Student: The target is a DUF1330 domain-containing protein from a Hyphomicrobiales bacterium: MPAIMIALNTINRENPEALAAYADGAMPLIKAAGGKLAGRYVYEETIVGGGFPDVVFTVEFPSAQIIKDLFNSEAYQALIPHRNKAFTSFNVCICNAP

The starting nanobody, numbered sequentially rather than by an antibody scheme, is: QVKLQESGGGLVQPGESLTLSCAVSVRIFNIWETGWYRQAPGKQREMVASITKSGNQSYLDSVKGRFTVSRDNTKNTVKLQMNSLKPEDTAIYYCNALIFEDFFFRAYWGQGTQVTVSS

This is the structural model for those sequences.
């Protein structure tokens, strides 16, 4: 059953070079796992509340288990040092649509 | 390929002004955020000013009120007006663009232009 991965990211503007290192490693892993971009939303302006990310994107995968396996994989975990440099906030969750 | 080319740097006296310009090889309307970073010798690169596609501006606290970032969609350029320059503004200034590619923002950089404010 298809699952949606939601990523909520805030870019570390003090180290923007790290974005390339993370993207170059993560993009092939996401594509190889069958990830397909479903939506991309760039922060513009706050109406209510605060603490919003720079970007939210949604990626459809063939299953929730594939998403879990991707993030638990050694290949992905090797990217975590790059991820920690590239983002001041990085949150990912799984959503299942009815 | 995205290419950014800075111009307008130079040597000036304290209190003088410079205008930096950055020519962009892609339509600037398609850039989500662009702006200027600077790097002094022995220092980390820091964001100086940025402007979003919708025109929202952000500035380093030490340059607020002195520097103004703008984008000109018809000339496909990004500009930084630097007024009341101080010796501590001496640095290489880099034009930067954030462009969304697949699942990620990717940063693109110019080669830099030197600004020197004599002490």
């Amino acid at each position: 059953m298809p699952a949606i991965m939601i990523a909520l990211n805030t870019i570390n503007r003090e180290n923007p070079e790290a974005l390339a290192a993370y993207a170059d490693g993560a993009m092939p892993l996401i594509k190889a796992a069958g990830g397909k971009l479903a939506g991309r939303y760039v922060y513009e302006e706050t109406i209510v509340g605060g603490g919003f990310p720079d970007v939210v994107f949604t990626v459809e995968f063939p299953s929730a288990q594939i998403i879990k396996d991707l993030f638990n994989s050694e290949a992905y975990q090797a990217l975590i040092p790059h991820r920690n440099k590239a983002f001041t906030s990085f949150n990912v969750c799984i959503c299942n649509a009815p | 390929q995205v290419k950014l080319q800075e111009s307008g740097g130079g040597l000036v006296q304290p209190g003088e002004s410079l205008t930096l310009s950055c020519a962009v090889s892609v339509r600037i309307f398609n850039i989500w955020e662009t702006g200027w970073y600077r790097q002094a010798p022995g220092k980390q690169r820091e964001m100086v000013a940025s402007i979003t596609k919708s025109g929202n501006q952000s500035y380093l606290d030490s340059v607020k009120g002195r520097f103004t970032v703008s984008r000109d969609n018809t000339k496909n350029t990004v500009k930084l007006q630097m007024n009341s320059l101080k010796p501590e503004d001496t640095a290489i200034y880099y034009c930067n663009a954030l462009i969304f590619e697949d699942f990620f923002f990717r940063a693109y950089w110019g080669q830099g232009t030197q600004v020197t404010v004599s002490s």

Tutor: Every structure and binding effect here is a computational prediction, with nothing measured in a laboratory.

Student: The first mutant changes the binder's CDR3 loop: D to R at position 102 and F to D at position 104.

Tutor: D102 touches target M27 and forms a salt bridge with K31, while F104 lies against the target's helical Y22, A23, A26 and M27. The pair is expected to hurt, and no reliable pose emerges. Arginine may repel K31, and aspartate offers little to a nonpolar surface. The starting design remains the incumbent.

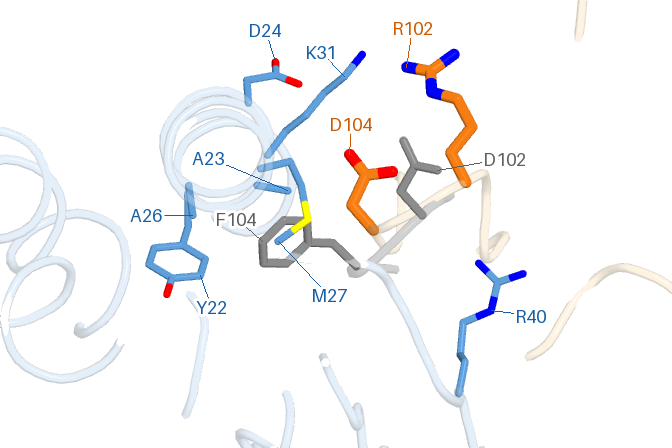
D to R at 102 and F to D at 104 near target A23, M27 and K31, with old side chains gray, new ones orange and target residues blue. Throughout, dashed lines are the polar contacts of just the one model drawn; the text follows the consensus of the predictions, so the two can differ.

Student: What about N to S at position 56, F to W at 103 and A to G at 107?

Tutor: N56, in CDR2, grazes target E44. F103 fills a pocket of target M27, I30, K31, K36, L37 and V59, and A107 rests on P16. Predicted binding is essentially unchanged, so the incumbent stays. W103 trades M27 for G35, while S56 and G107 contribute little contact. The pocket seems to accept a larger ring.

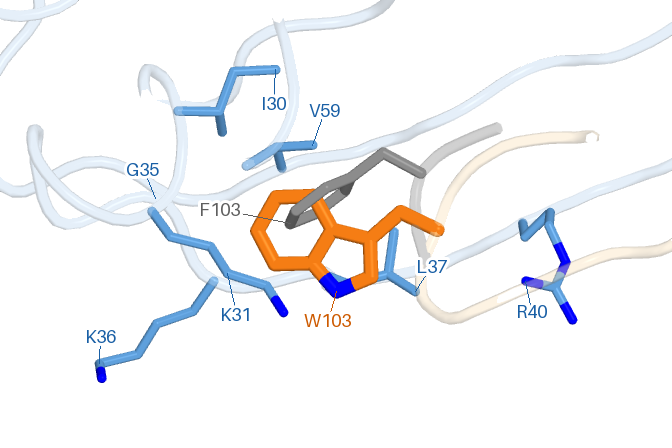
F to W at 103, beside target I30, K31, L37 and V59.

Student: And F to V at position 100, E to P at 101 and F to I at 104?

Tutor: F100 sits on target strand residues R40 and V55, E101 brushes M27, and F104 covers the helix. This is a predicted loss, with no dependable pose. Smaller branched side chains may cover less surface than the rings, or proline may distort the loop.

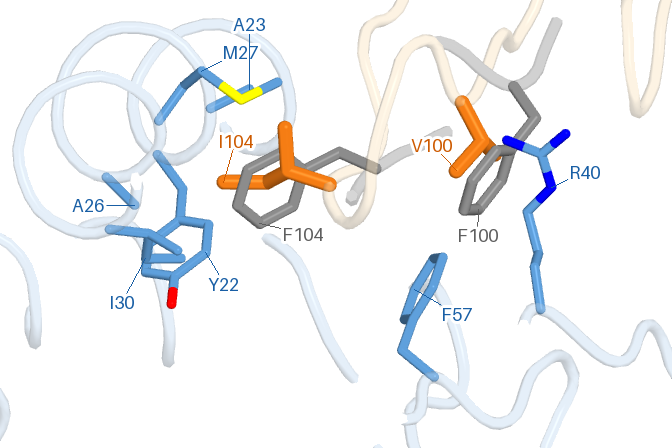
F to V at 100 and F to I at 104, near target A23, M27, R40 and F57.

Student: Next is F to Y at position 103 with R to Y at 106.

Tutor: F103 occupies its pocket, and R106 pairs with target D24. The prediction is level with the incumbent, which stays. Y103 hydrogen-bonds to the backbone of target G35 and L37, while Y106 gives up the salt bridge and lies on A20 and A23. The exchanges may balance out.

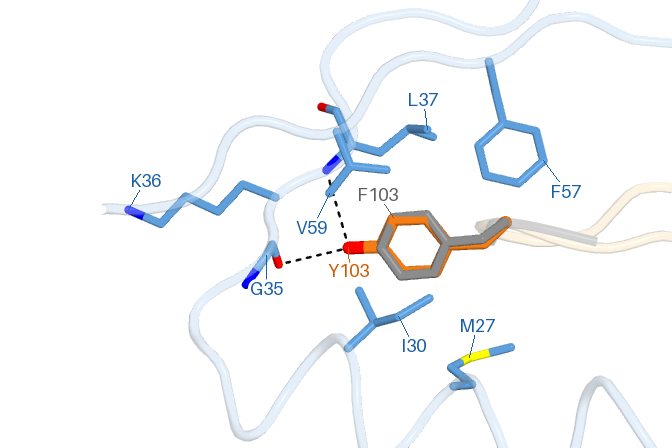
F to Y at 103, with target G35, L37 and F57.

Student: How about W to Q at position 32, N to Y at 56 and R to Y at 106?

Tutor: W32, in CDR1, leans on target V42, N56 skims E44, and R106 has its bridge to D24. This mutant is predicted to strengthen binding greatly and becomes the incumbent, carrying all three mutations forward. Q32 hardly reaches V42, but Y56 stacks against target E44 and E45, and Y106 covers A20 and A23 while hydrogen-bonding to D24.

The binder's framework also shifts: Y37 leaves target P16 and bonds to the side chain of R13 instead of its backbone, and R45 switches from target E17 to E14. Broader coverage by the tyrosines plausibly helps, though no mutation is isolated, and Y106 brought no net gain alongside Y103.

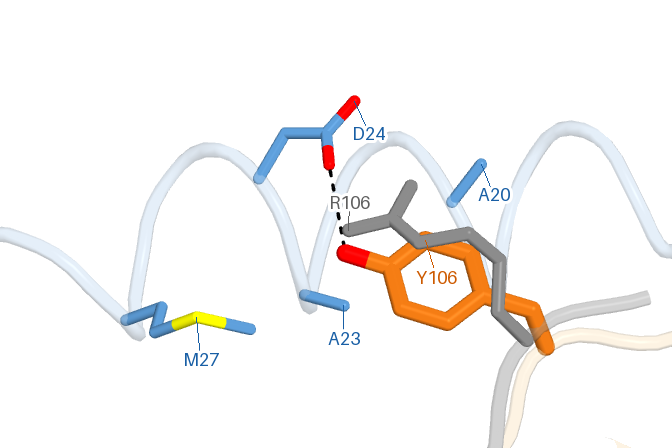
R to Y at 106, beside target A20, A23 and D24.

Student: Then L to G at position 98, F to L at 103 and A to D at 107?

Tutor: L98 contacts target I11 and R13, F103 fills the pocket, and A107 now touches R13 and P16. The result is a large predicted loss, without a trustworthy pose. Shrinking two hydrophobic side chains and placing a charge by P16 could each contribute.

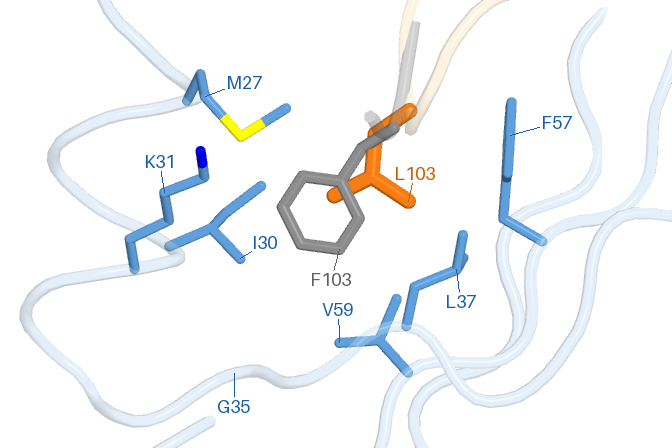
F to L at 103, among target M27, I30, L37 and V59.

Student: What of F to Y at position 100 and Y to A at 106?

Tutor: F100 spans target R40, V42, V55 and F57, while Y106 holds A20, A23 and D24. These mutations are expected to hurt badly, and the binder's placement becomes uncertain. Alanine cannot replace tyrosine's surface or hydrogen bond, and a hydroxyl at 100 may be awkward to bury.

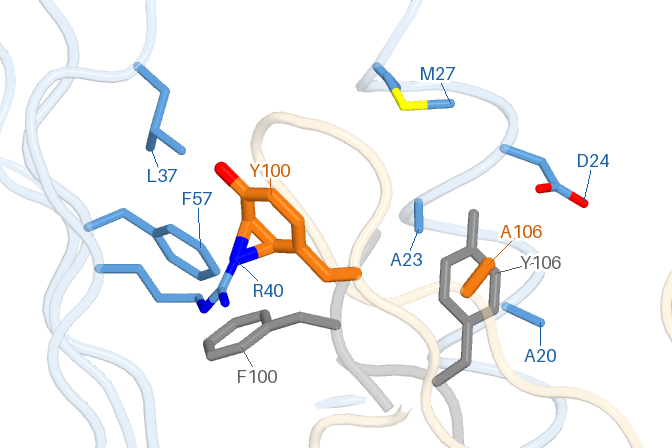
F to Y at 100 and Y to A at 106, near target A23, D24, R40 and F57.

Student: Consider E to K at position 33, L to D at 98 and F to D at 104.

Tutor: E33 forms a salt bridge with target R13, L98 meets I11 and R13, and F104 stretches along the helix from Y22 to I30. The combination is predicted to weaken binding. D98 gains a bridge to R13, but K33 puts a like charge nearby, and binder Y37 and N96 lose their hydrogen bonds to that arginine. D104 keeps only A23 and M27. Disturbing the network around R13 probably contributes.

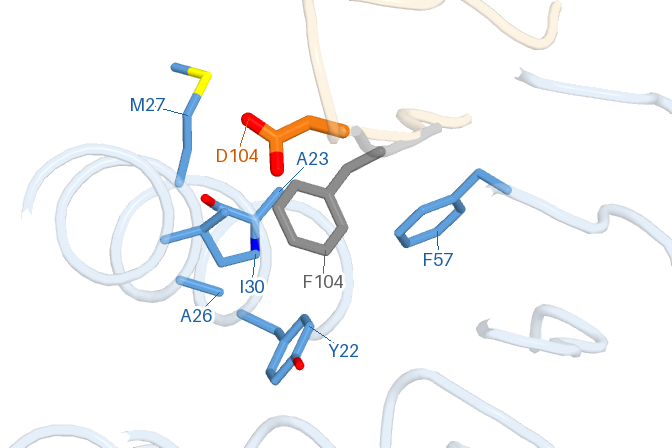
F to D at 104, facing target Y22, A23, M27 and I30.

Student: Suppose S to K at position 58 accompanies F to D at 104?

Tutor: S58, in CDR2, has no stable target contact, and F104 has its broad helical patch. No real change is predicted, and the incumbent stays. D104 retains just Y22 and A23, but K58 reaches target E44 and binder Y56 adds a hydrogen bond to E45. Gains at this acidic loop may offset the missing ring, so F104 is not indispensable in every setting.

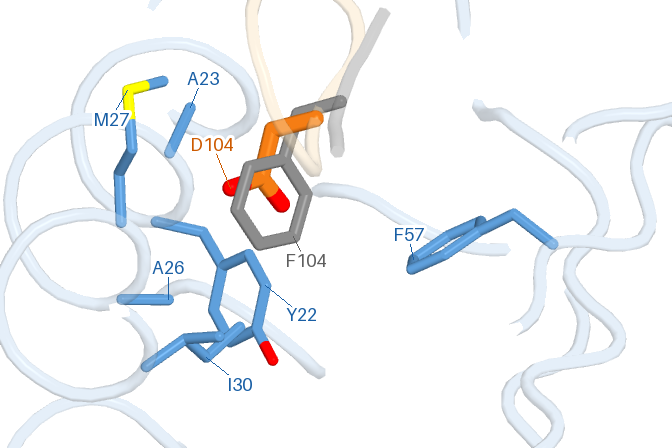
F to D at 104, opposite target Y22, A23 and A26.

Student: And T to S at position 52, L to D at 98 and F to D at 103?

Tutor: T52, in CDR2, hydrogen-bonds to target E44, L98 adjoins I11 and R13, and F103 sits in the pocket. The predicted loss is severe, and no convincing pose is found. Burying aspartate in a mostly nonpolar pocket is a likely cost, though the other mutations may share responsibility.

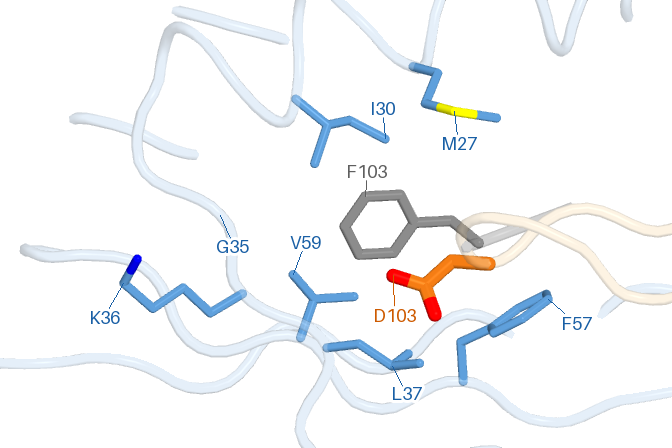
F to D at 103, overlaid on the incumbent's pose, near target I30, L37 and V59.

Student: What happens with Y to P at position 56, F to L at 103 and F to A at 104?

Tutor: Y56 lies on target E44 and E45, and the phenylalanines cover the pocket and helix. Losing all three rings is predicted to weaken binding sharply. P56 makes no lasting contact, L103 misses K31 and V59, and A104 reaches only A23. Binder T52 also loses its bond to E44. The smaller side chains apparently leave too much uncovered.

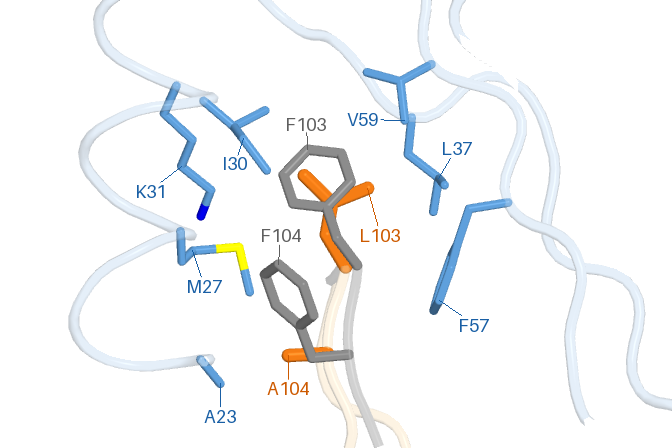
F to L at 103 and F to A at 104, with target A23, M27, I30 and L37.

Student: Next, L to Y at position 98 and F to L at 100?

Tutor: L98 touches target I11 and R13, and F100 covers R40, V42, V55 and F57. This mutant is expected to hurt. Y98 keeps I11 but exchanges R13 for P16 and L19, and L100 loses V42. Binder Y37 and R45 revert to the target's R13 backbone and E17, so the bulkier residue at 98 may be displacing the framework.

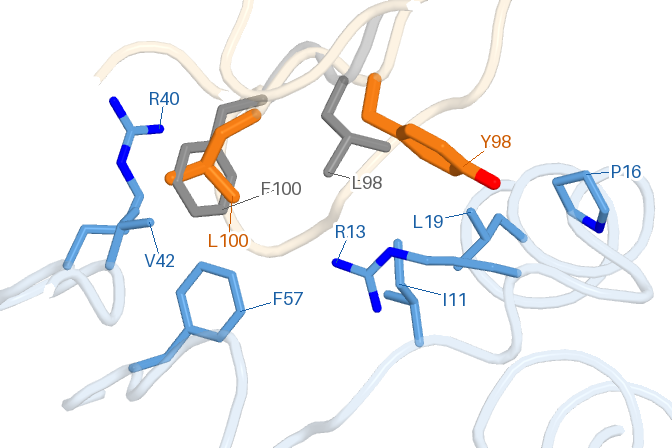
L to Y at 98 and F to L at 100, around target I11, R13, P16 and V42.

Student: How about Y to F at position 56 and E to S at 101?

Tutor: Y56 rests on target E44 and E45, and E101 only skirts M27. The predicted effect is neutral, leaving the incumbent in place. Both replacements keep those contacts, suggesting that the ring at 56 matters more than its hydroxyl and that 101 needs no charge.

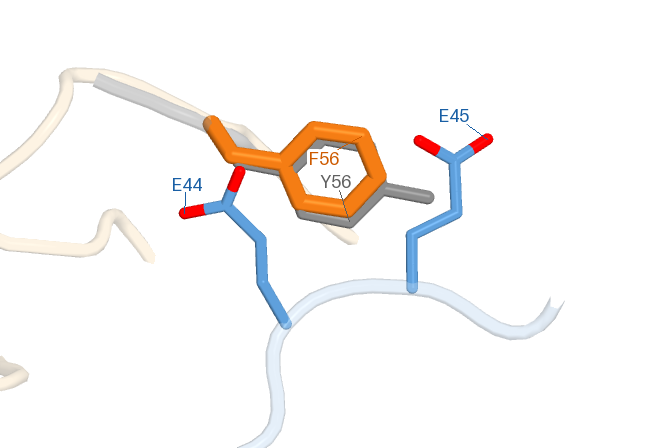
Y to F at 56, against target E44 and E45.

Student: And F to L at position 105 with A to V at 107?

Tutor: F105 contacts target I11, V42 and V55, and A107 meets R13 and P16. This is a predicted gain, and both mutations enter the new incumbent. L105 keeps the same partners, while V107 trades P16 for L19. Binder F104 now reaches target F57, and T52 nestles against E44. The aliphatic pair may seat the loop more snugly, although their separate effects are unknown.

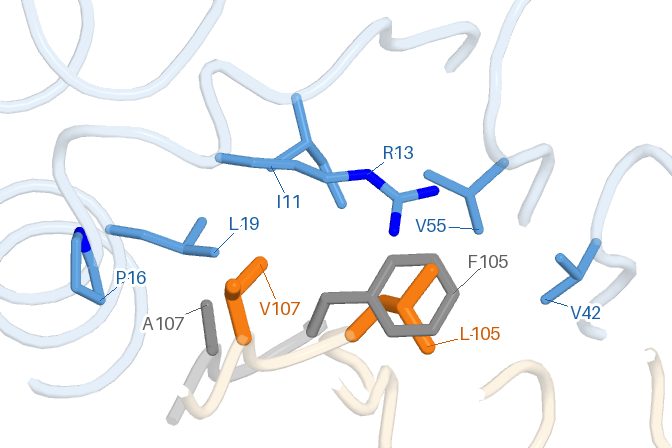
F to L at 105 and A to V at 107, near target I11, R13, L19 and V55.

Student: What about T to S at position 52 and F to D at 104?

Tutor: T52 both touches and hydrogen-bonds to target E44, while F104 spans the helix and F57. The pair is expected to hurt considerably. S52 keeps only the hydrogen bond, and D104 only A23. Binder L98 and L105 also lose target R13 and V42, respectively. Unlike the mutant with K58, this one gains nothing at the acidic loop, which may explain the difference.

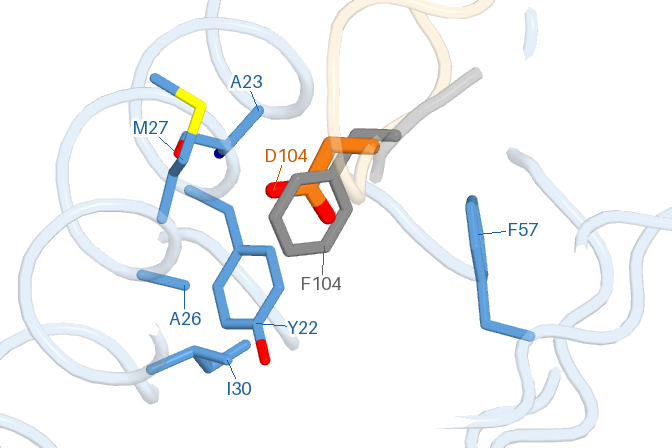
F to D at 104, by target A23, M27, I30 and F57.

Student: Then D to G at position 102, with F to D at both 103 and 104?

Tutor: D102 touches target M27, pairs with K31 and bonds through its backbone to R40, while the phenylalanines share M27, I30 and F57. A large loss is predicted, with no credible pose. Removing the salt bridge and pressing two carboxylates onto nonpolar surface probably unseats the loop.

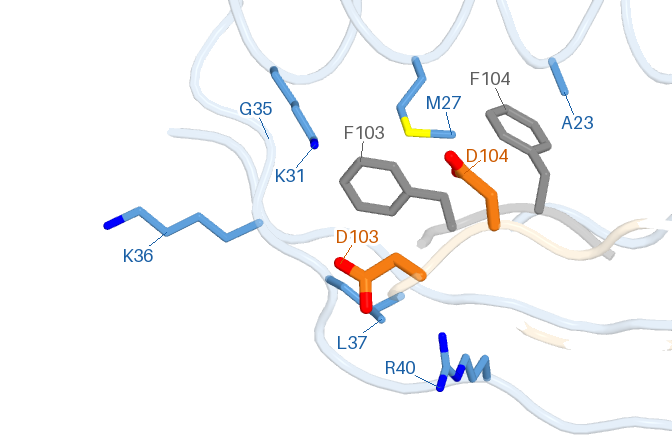
F to D at 103 and 104, overlaid on the incumbent's pose, near target M27, K31 and L37.

Student: Which design comes out best overall?

Tutor: The incumbent with Q32, Y56, L105, Y106 and V107, which is predicted to bind far more strongly than the start, with a confidently modelled interface: QVKLQESGGGLVQPGESLTLSCAVSVRIFNIQETGWYRQAPGKQREMVASITKSGYQSYLDSVKGRFTVSRDNTKNTVKLQMNSLKPEDTAIYYCNALIFEDFFLYVYWGQGTQVTVSS

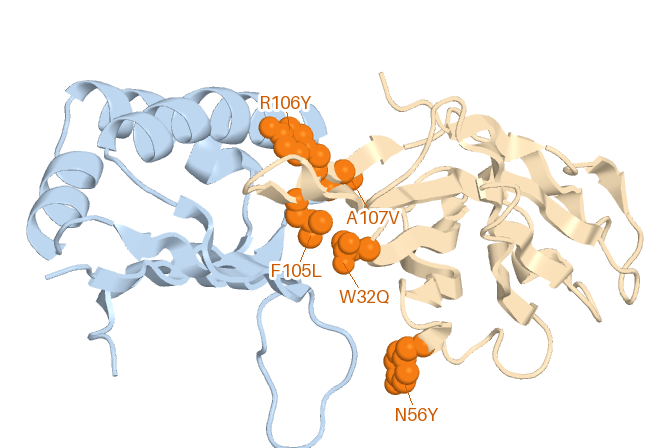
The final complex, target pale blue and binder pale orange, with side chains that differ from the start as orange spheres.

Student: So what does this target want from a binder?

Tutor: The predictions favor a largely hydrophobic CDR3 with polar contacts around it. Binder position 103 suits an aromatic ring, whether F, W or Y, in the pocket by target I30, L37 and V59. Phenylalanine suits 100 on the strands and 104 on the helix, while aliphatic residues fit 98, 105 and 107.

Around that core, the favored design has binder D102 paired with target K31, Y106 bonded to D24, and E33, Y37 and N96 holding R13. Binder T52, S54 and a ring at 56 engage the target's acidic E44 and E45 loop.

Since the mutations come in groups, the cautions are inferences: avoid small or charged residues at 103, positive charges facing target R13 or K31, and removing the ring at 104 without compensating contacts elsewhere.